# Mutating a nanobody against PdtaR

The target is the putative transcriptional regulatory protein PdtaR from a Methylibium bacterium, possibly just one domain of it. The binding site is mostly helical, with leucines and valines lying among arginines and acidic residues.

Target sequence: MTAYVVAGLAPERIKPVLDVALARFQHEEALRRELADARTQLSDRKLIDRAKGLLMSRQQLSEDEAYARLRKTAMDRGLRVAEVAQRLIDVADMLG

Starting nanobody: QVQLVESGGGLVQAGGSLRLSCTASGYIEDIDSVAWYRQAPGKERELVAAIIVGGLILYADSVKGRFTISRDNTKNTVSLQMDSLKPEDTAVYYCNARKYGRGLRDHDDFWGQGTQVTVSS

Modelled complex:
């Protein structure tokens, strides 16, 4: 915003305009961050769903058993569940 | 530099058994997965068996029930017990070890030179 072009500008008149511009920028940054977080959660969910499917089909596990194994592995290794899922998928994709 | 060295390959008649071993010639820390791949003449390299993070084990459908992958207590040796061998199992078998970095798909692969397995009818 280039709203500093007002003749006779005093600091008390300029500061409110700057404060609004800053607040607007901070709000937009917060929204962008929230969108990025949501996209990451969707991506993680897709990975986890694929990994559960692989465990269910390859090791004859129920959905609950497959997810529990992914969670346990993630906790044991200090990883996010999506990271475990990705590592499993990377290797399983080589099976063709 | 780390190298994996395969052993245990050879010539065997159909129905026979072989045990492949893979050892590291150097230090490898924090391996996420170990695997055996094979490549028959004129074909692409294919995954045969893997032990992946958390101890999950995968087998190619063509070897399930016949092959068993195992890992040594020291985790420096991985083996592939191959039973009920068929002529179509003839290939060069490669040992693989994979280590992930910090990125989601950031990983290093370590490969052996391969060992020939030949199954005659």
């Amino acid at each position: 915003m280039t709203a500093y072009v007002v003749a006779g500008l005093a600091p008390e008149r300029i500061k409110p305009v700057l404060d609004v511009a800053l607040a607007r920028f901070q709000h937009e940054e917060a929204l962008r961050r929230e969108l990025a977080d949501a996209r990451t959660q969707l991506s993680d969910r897709k990975l986890i769903d694929r990994a559960k499917g692989l465990l269910m089909s390859r090791q004859q596990l129920s959905e609950d058993e497959a997810y529990a194994r992914l969670r346990k592995t993630a906790m044991d290794r200090g990883l996010r569940v999506a990271e475990v899922a990705q590592r499993l998928i990377d290797v399983a994709d080589m099976l063709g | 530099q780390v190298q994996l060295v395969e052993s245990g390959g050879g010539l065997v008649q159909a129905g026979g058994s072989l045990r492949l071993s893979c050892t590291a010639s150097g230090y490898i820390e924090d391996i996420d997965s170990v695997a055996w791949y094979r490549q028959a003449p004129g074909k692409e390299r294919e995954l045969v068996a893997a032990i992946i993070v958390g101890g999950l084990i995968l087998y190619a459908d063509s070897v399930k029930g016949r092959f068993t992958i195992s890992r040594d207590n020291t985790k420096n040796t991985v083996s592939l017990q191959m039973d009920s061998l068929k002529p179509e199992d003839t290939a060069v078998y490669y040992c693989n070890a994979r280590k992930y970095g910090r990125g989601l798909r950031d990983h290093d692969d370590f490969w052996g030179q391969g060992t020939q397995v030949t199954v005659s009818s």

Every structure and binding effect here is computed rather than measured, and could be mistaken. Residues are numbered sequentially along each chain, without an antibody numbering scheme.

Initially, the binder's second hypervariable loop, CDR2, rests against the target's Leu55, Leu88 and Val91, while CDR1 and CDR3 approach the target's Arg87 and framework residues cover its Met94. All mutations are in the binder. Each variant is built on and compared with the current lead, the best design so far.

## 1. Positions 53 and 100

With valine 53 to alanine and tyrosine 100 to lysine, the binder is predicted to bind less tightly. Val53 in CDR2 lay against the target's Arg77, while Tyr100 in CDR3 touched its Arg87 and hydrogen-bonded to its Asp90. The variant has no reliable pose, so lost bulk and an added positive charge near arginine are only possible explanations.

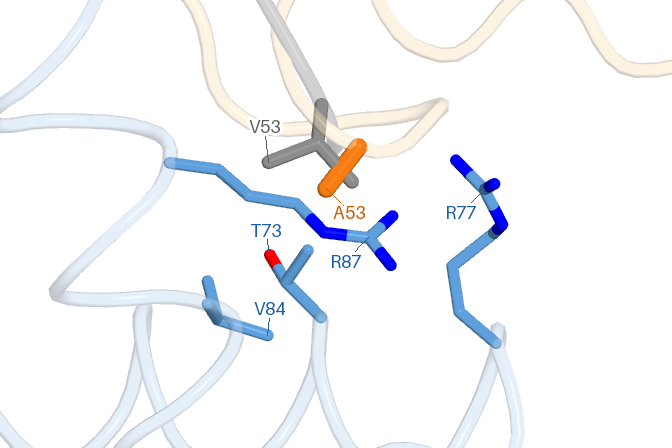
Valine 53 to alanine near the target's Thr73, Arg77, Val84 and Arg87, with the old side chain gray, the new orange and target residues blue. These views use one predicted model apiece and draw its polar contacts as dashes; the description keeps to bonds found in a majority of the models.

## 2. Positions 54, 57 and 58

Mutating glycine 54 to leucine, isoleucine 57 to aspartate and leucine 58 to isoleucine lowers predicted affinity. Gly54 had grazed the target's Thr73 and Arg77, Ile57's backbone bonded to its Gln59, and Leu58 met its Arg58, Ala92 and Leu95. This variant cannot be placed with confidence, and none of these CDR2 mutations can be singled out.

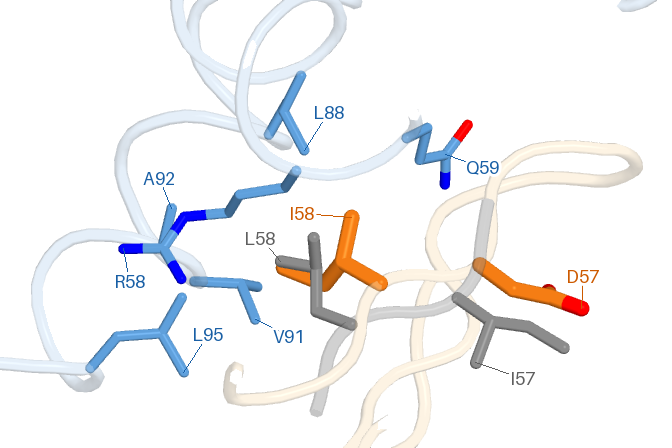
Leucine 58 to isoleucine and isoleucine 57 to aspartate, near the target's Arg58, Gln59, Val91 and Leu95.

## 3. Position 59

The binder bearing tyrosine 59 to glutamate is predicted to perform like the current lead. Tyr59 only brushed the target's Arg58 and Leu95. Glu59 bonds to that arginine through its backbone and forms no salt bridge, suggesting that the side chain matters little. The starting design remains the lead.

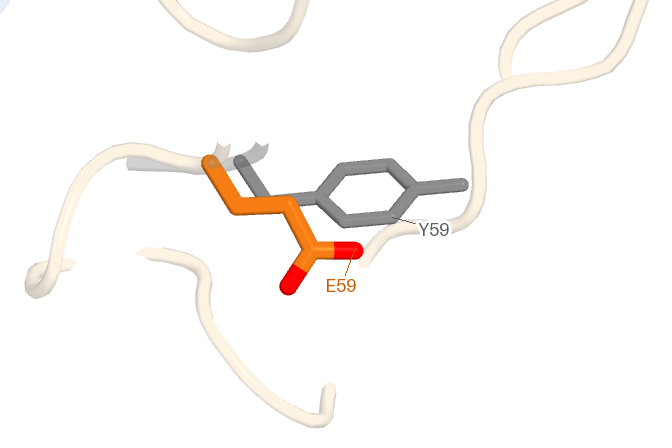
Tyrosine 59 to glutamate, with no target residue near enough to draw.

## 4. Position 56

For leucine 56 to phenylalanine, the model expects binding to rise. Leu56 touched the target's Leu55, Arg69 and Leu88, and Phe56 keeps Leu55 and Arg69. A broad ring may cover this largely nonpolar surface better, although the contacts alone do not explain the gain. Phe56 is carried forward.

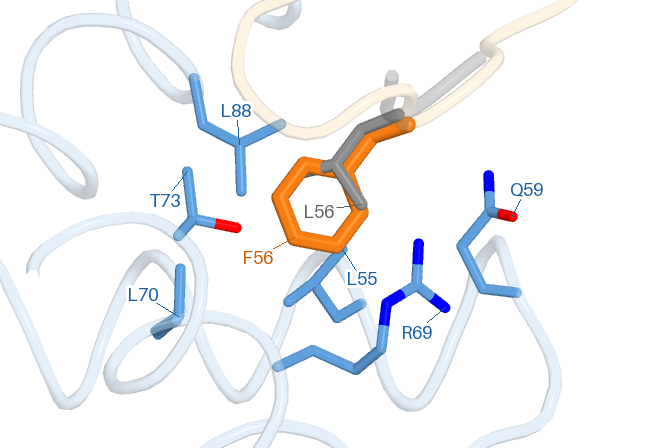
Leucine 56 to phenylalanine among the target's Leu55, Arg69, Thr73 and Leu88.

## 5. Position 100

The tyrosine 100 to glutamate variant performs worse than the current lead in the prediction. Glu100 still touches the target's Arg87, but without a salt bridge, and the hydrogen bond to its Asp90 disappears. A new backbone bond from the binder's Gly101 to that arginine does not compensate. Perhaps the ring suits arginine better, or the carboxylate sits too near the aspartate.

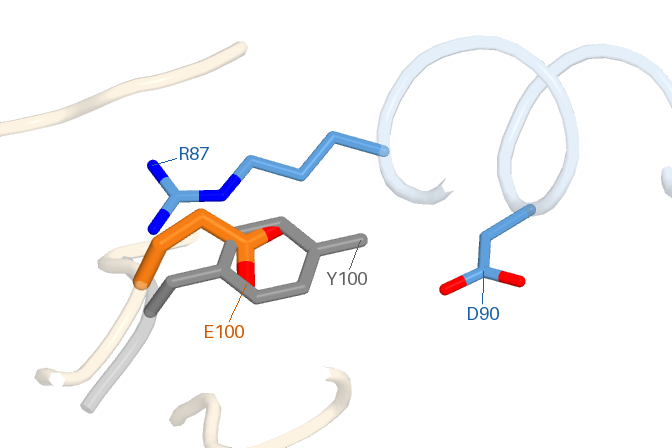
Tyrosine 100 to glutamate beside the target's Arg87 and Asp90.

## 6. Positions 53 and 55

With valine 53 to leucine and glycine 55 to glutamate, the modelled binder holds the target more tightly. Val53 touched only the target's Arg77; Leu53 also reaches its Thr73, Val84 and Arg87 and makes a backbone bond to Arg77. Where Gly55 skimmed the target's Arg69, Glu55 forms a salt bridge and a backbone bond. The binder's Phe56 now meets the target's Thr73, Val84 and Leu88 too.

Fuller packing and matched charges plausibly outweigh what is lost: the binder's Asp32 bridge to the target's Arg87, and its Tyr100 bond to the target's Asp90. Both mutations are kept and share the credit.

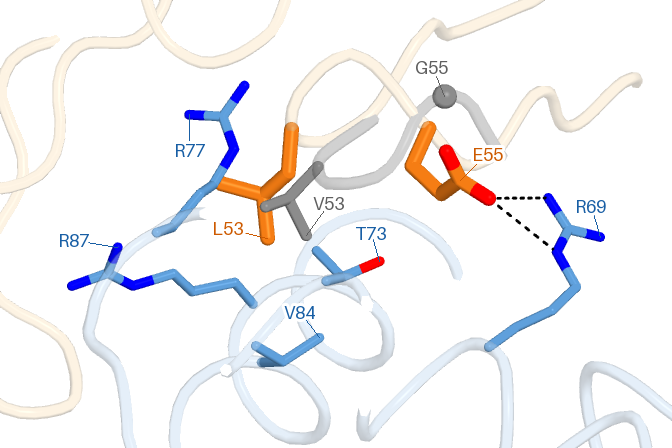
Valine 53 to leucine and glycine 55 to glutamate, with the target's Arg69, Thr73, Arg77 and Val84.

## 7. Positions 31, 54 and 59

Combining isoleucine 31 to arginine, glycine 54 to alanine and tyrosine 59 to aspartate increases predicted affinity. Ile31 in CDR1 had no lasting contact, whereas Arg31 bonds to the backbone of the target's Arg77 and, through its own backbone, to the target's Arg87. Ala54 gains a backbone bond to the same Arg77, and Asp59 retains the backbone bond to the target's Arg58 that Tyr59 makes in the current lead.

The binder's Asp30 settles against the target's Arg77 as Asp32 loses its salt bridge there. The added hydrogen bonds may explain the gain, but no mutation is isolated. All three join the lead.

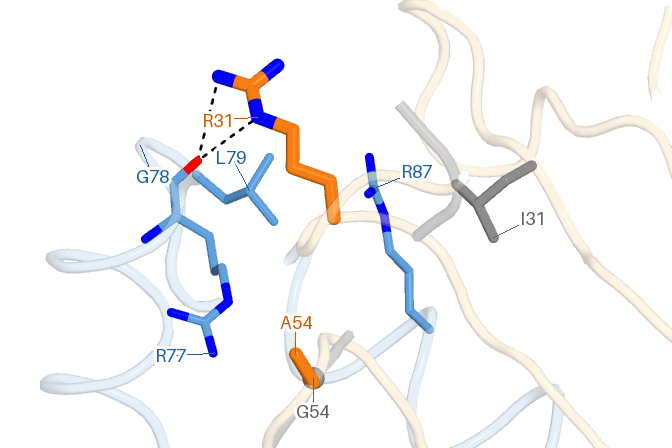
Isoleucine 31 to arginine and glycine 54 to alanine near the target's Arg77 and Arg87, with the old binder overlaid on the new pose.

## 8. Position 58

The binder bearing leucine 58 to tyrosine is predicted to fall far short of the current lead. Leu58 sat against the target's Leu88, Val91 and Ala92. Tyr58 leaves Leu88 and spreads toward the target's Leu54, Arg58 and Leu95, while the binder's Ile57 loses its backbone bond to the target's Gln59. The ring is probably too bulky to seat the loop in the same way.

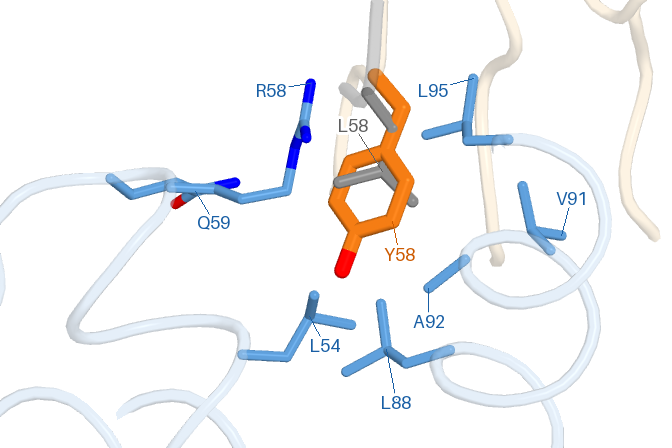
Leucine 58 to tyrosine among the target's Leu54, Gln59, Leu88, Val91 and Leu95.

## 9. Positions 53 and 105

For leucine 53 to tryptophan with arginine 105 to glycine, the model expects binding to fall sharply. Trp53 gives up the target's Val84 and lies against its Arg77, Leu79 and Arg87, and the binder's Asp30, Arg31 and Ile52 lose contacts with those arginines. Gly105 drops Arg105's contact with the target's Gln86 and salt bridge to its Asp90. Either crowding or the missing bridge could be responsible.

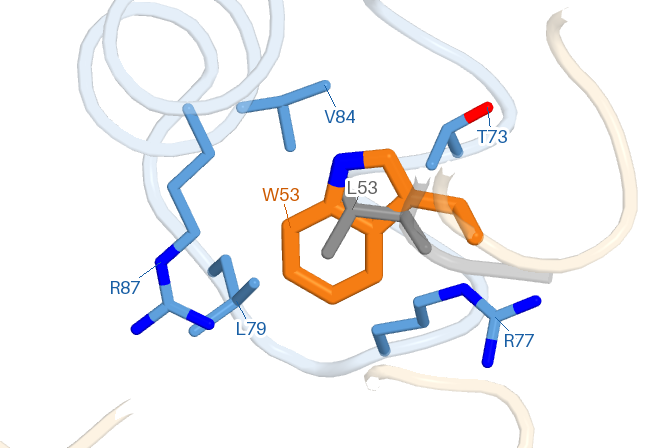
Leucine 53 to tryptophan near the target's Thr73, Arg77, Leu79, Val84 and Arg87.

## 10. Positions 53, 56 and 98

The variant with leucine 53 to isoleucine, phenylalanine 56 to leucine and arginine 98 to leucine performs far worse in the prediction. Ile53 touches more of the target than Leu53 did, and Leu98 meets the target's Asp90, Val91 and Met94, where Arg98 hardly reached. But Leu56 loses the target's Leu55, Val84 and Leu88, and the binder's Glu55 switches its salt bridge from the target's Arg69 to Lys72. Losing the ring is a likely contributor, given variant 4.

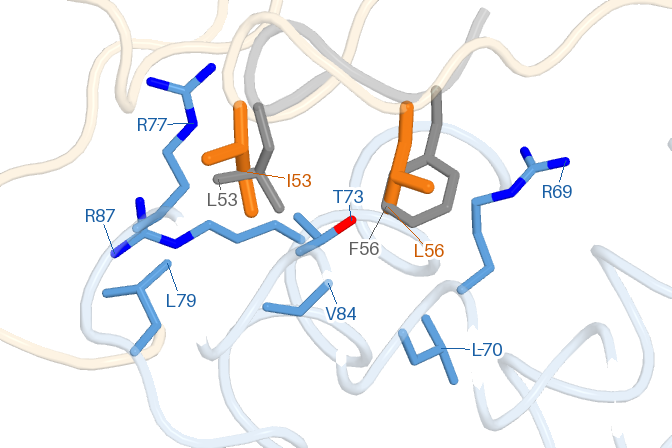
Leucine 53 to isoleucine and phenylalanine 56 to leucine, near the target's Arg69, Thr73, Arg77 and Val84.

## 11. Position 104

With leucine 104 to lysine, the binder is predicted to bind about as tightly. Leu104 in CDR3 leaned on the target's Glu83 and Gln86. Lys104 only grazes its Glu83 and Arg87, without a salt bridge, and the binder's Ala54 loses its backbone bond. This polar edge seems to need little from position 104. The lead is unchanged.

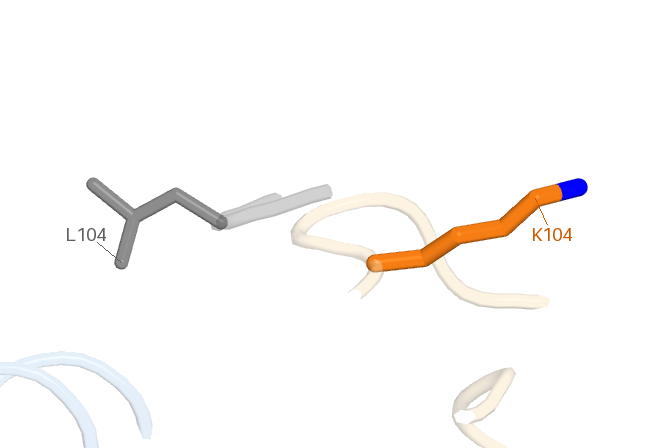
Leucine 104 to lysine, with the old binder overlaid on the new pose and no target residue within drawing range.

## 12. Position 54

Mutating alanine 54 to proline decreases predicted affinity. Pro54 touches the target's Arg77, but the backbone bonds to it from binder positions 53 and 54 vanish. The binder's Glu55 also loses its bridge to the target's Arg69 and approaches the like-charged Asp76. Proline's rigid ring probably reshapes this stretch of CDR2.

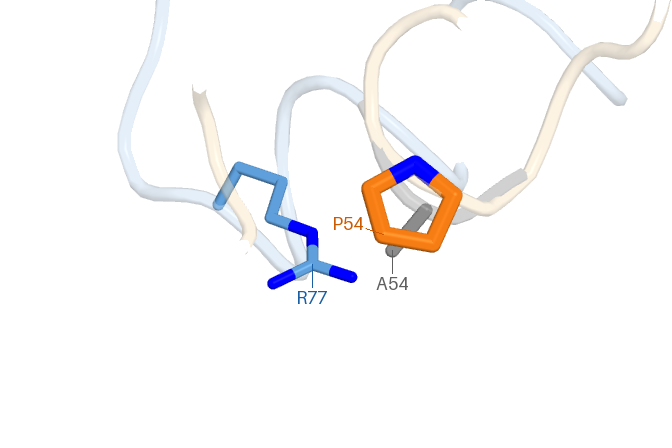
Alanine 54 to proline beside the target's Arg77.

## 13. Positions 57 and 104

The binder bearing isoleucine 57 to glutamate and leucine 104 to valine is expected to match the current lead. Glu57 preserves the bond to the target's Gln59, which uses the binder's backbone and so need not depend on the side chain. Val104 still touches the target's Glu83 and Gln86 and adds a backbone bond to its Arg87. Neither mutation is kept.

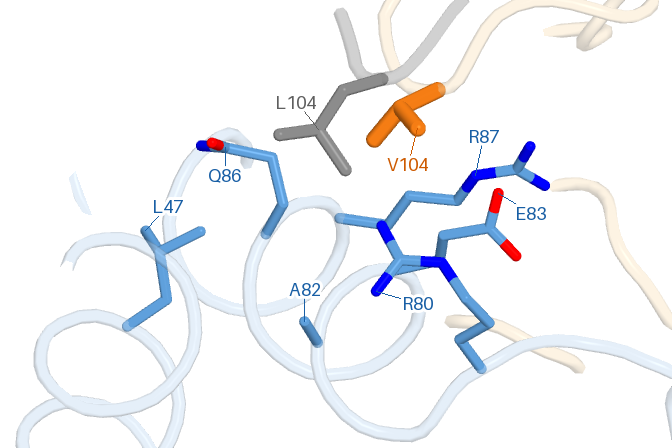
Leucine 104 to valine near the target's Glu83, Gln86 and Arg87.

## 14. Position 31

For arginine 31 to phenylalanine, the model expects binding to fall. Phe31 makes no stable contact, so Arg31's bonds to the target's Arg77 and Arg87 are gone. The binder's Asp30, Ile52 and Ala54 also lose contacts with those arginines. The cost may come from this wider loosening as much as from position 31 itself.

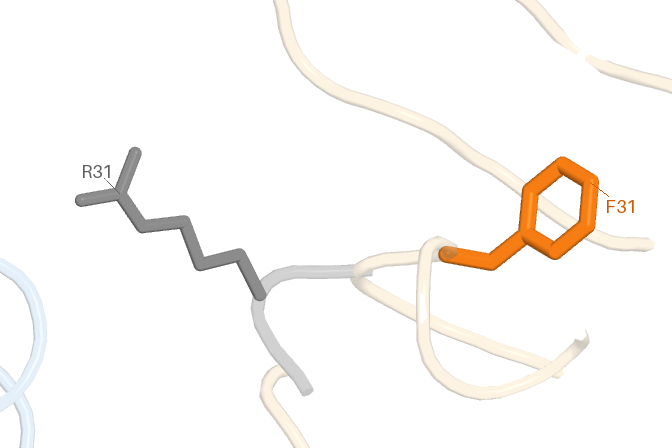
Arginine 31 to phenylalanine, with the old binder overlaid on the new pose and no target residue close enough to show.

## 15. Positions 31, 53 and 100

The variant with arginine 31 to threonine, leucine 53 to glutamine and tyrosine 100 to isoleucine performs far worse in the prediction. Thr31 merely brushes the target's Arg77, without Arg31's bonds. Gln53 hydrogen-bonds to that residue but loses the target's Val84, while Ile100 still touches its Arg87. A polar amide may suit the valine poorly, though any of the three could contribute.

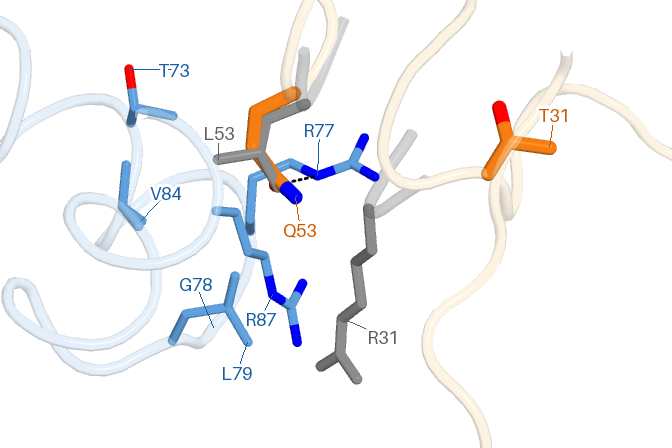
Leucine 53 to glutamine and arginine 31 to threonine, near the target's Thr73, Arg77, Val84 and Arg87.

## 16. Positions 50, 55 and 56

With alanine 50 to valine, glutamate 55 to leucine and phenylalanine 56 to tyrosine, the modelled binder holds the target much less tightly. Val50 meets the target's Val91 more fully, but the binder's new Leu55 loses both the salt bridge and the backbone bond to the target's Arg69. Tyr56 bonds to the target's Thr73 and Arg69 backbone while leaving its Val84. The binder's Ala54 and Ile57 lose their backbone bonds too, suggesting that the mutations together unsettle CDR2.

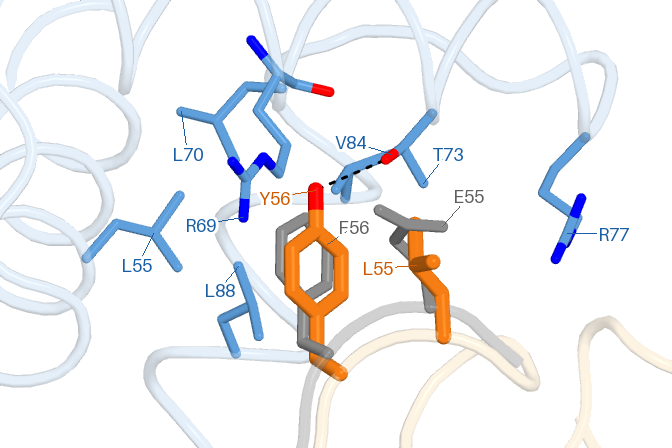
Phenylalanine 56 to tyrosine and glutamate 55 to leucine, among the target's Leu55, Arg69, Thr73 and Val84.

## 17. Position 31

Mutating arginine 31 to tyrosine leaves predicted affinity about level. Like Phe31, Tyr31 has no lasting target contact. Here, however, the binder's Asp32 regains its bridge to the target's Arg87, and Tyr100 its bond to the target's Asp90. These may offset the lost bonds, so Arg31 looks replaceable, although it stays in the lead.

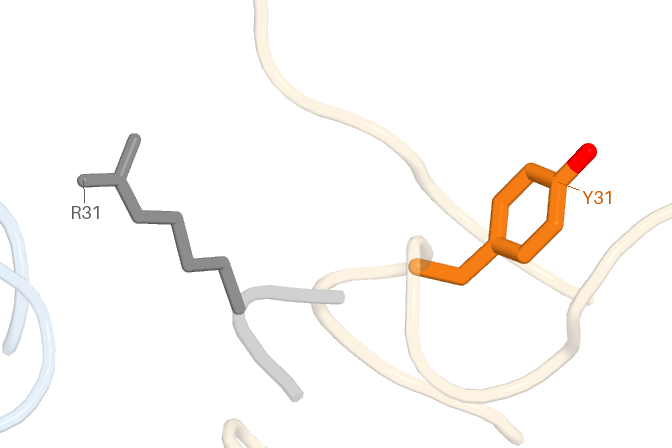
Arginine 31 to tyrosine, with the old binder overlaid on the new pose and no target residue near enough to draw.

## 18. Position 105

The binder bearing arginine 105 to glycine is predicted to perform like the current lead, which is retained. The contact with the target's Gln86 and the salt bridge to its Asp90 disappear at no evident cost, perhaps because water competes for these charges. This points to Trp53 as the main problem in variant 9.

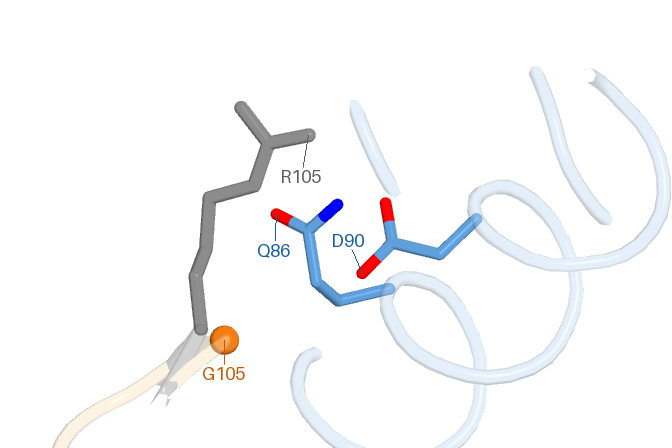
Arginine 105 to glycine beside the target's Gln86 and Asp90.

## 19. Positions 31, 52 and 101

For arginine 31 to valine, isoleucine 52 to leucine and glycine 101 to phenylalanine, the model expects binding to fall. Val31 loses Arg31's bonds, Leu52 keeps Ile52's contacts with the target's Arg87, Leu88 and Val91, and Phe101 skims that arginine as the glycine did. The binder's Asp32 bridge returns and its Ala54 bond goes, as in variant 17, so the contacts do not clearly explain the drop.

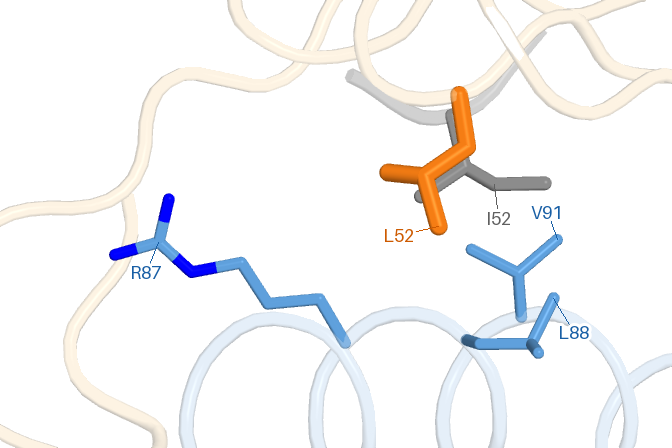
Isoleucine 52 to leucine against the target's Arg87, Leu88 and Val91.

## The resulting design

Variant 7 is the best overall, carrying Arg31, Leu53, Ala54, Glu55, Phe56 and Asp59. It is predicted to bind far better than the starting design, with moderate confidence in the modelled interface.

Final nanobody: QVQLVESGGGLVQAGGSLRLSCTASGYIEDRDSVAWYRQAPGKERELVAAIILAEFILDADSVKGRFTISRDNTKNTVSLQMDSLKPEDTAVYYCNARKYGRGLRDHDDFWGQGTQVTVSS

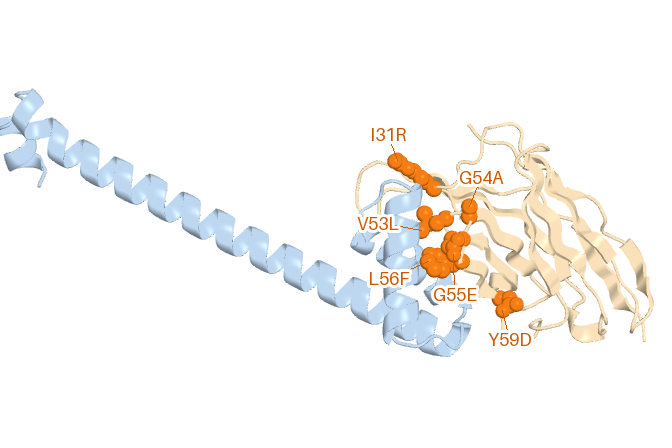
The whole final complex, with the target pale blue, the binder pale orange and side chains that differ from the start as orange spheres.

## What this target wants

The predictions favor a binder centered on CDR2, with nonpolar side chains of the appropriate size. Phenylalanine at 56 has direct support and spans the target's Leu55, Val84 and Leu88. Leucine is favored at 53, against the target's Thr73 and Val84, and at 58, against its Leu88, Val91 and Ala92. The binder's Ile52, Tyr37 and Leu47 extend the cover across the target's Val91, Met94 and Leu95.

Around that core, the favored design engages the target's arginines: Glu55 pairs with Arg69, Asp61 pairs with Arg58, Tyr100 lies against Arg87, and the backbone at 53 and 54 bonds to Arg77. Support for Leu53, Ala54 and Glu55 comes largely from combined mutations. Binder position 31 does comparably with arginine or tyrosine, while 57, 59, 104 and 105 appear tolerant.

The predictions disfavor tyrosine at 58, proline at 54, glutamate at 100, phenylalanine at 31 and probably tryptophan at 53. Above all, they warn against gaining local contacts at the expense of CDR2's nonpolar fit and backbone hydrogen bonds.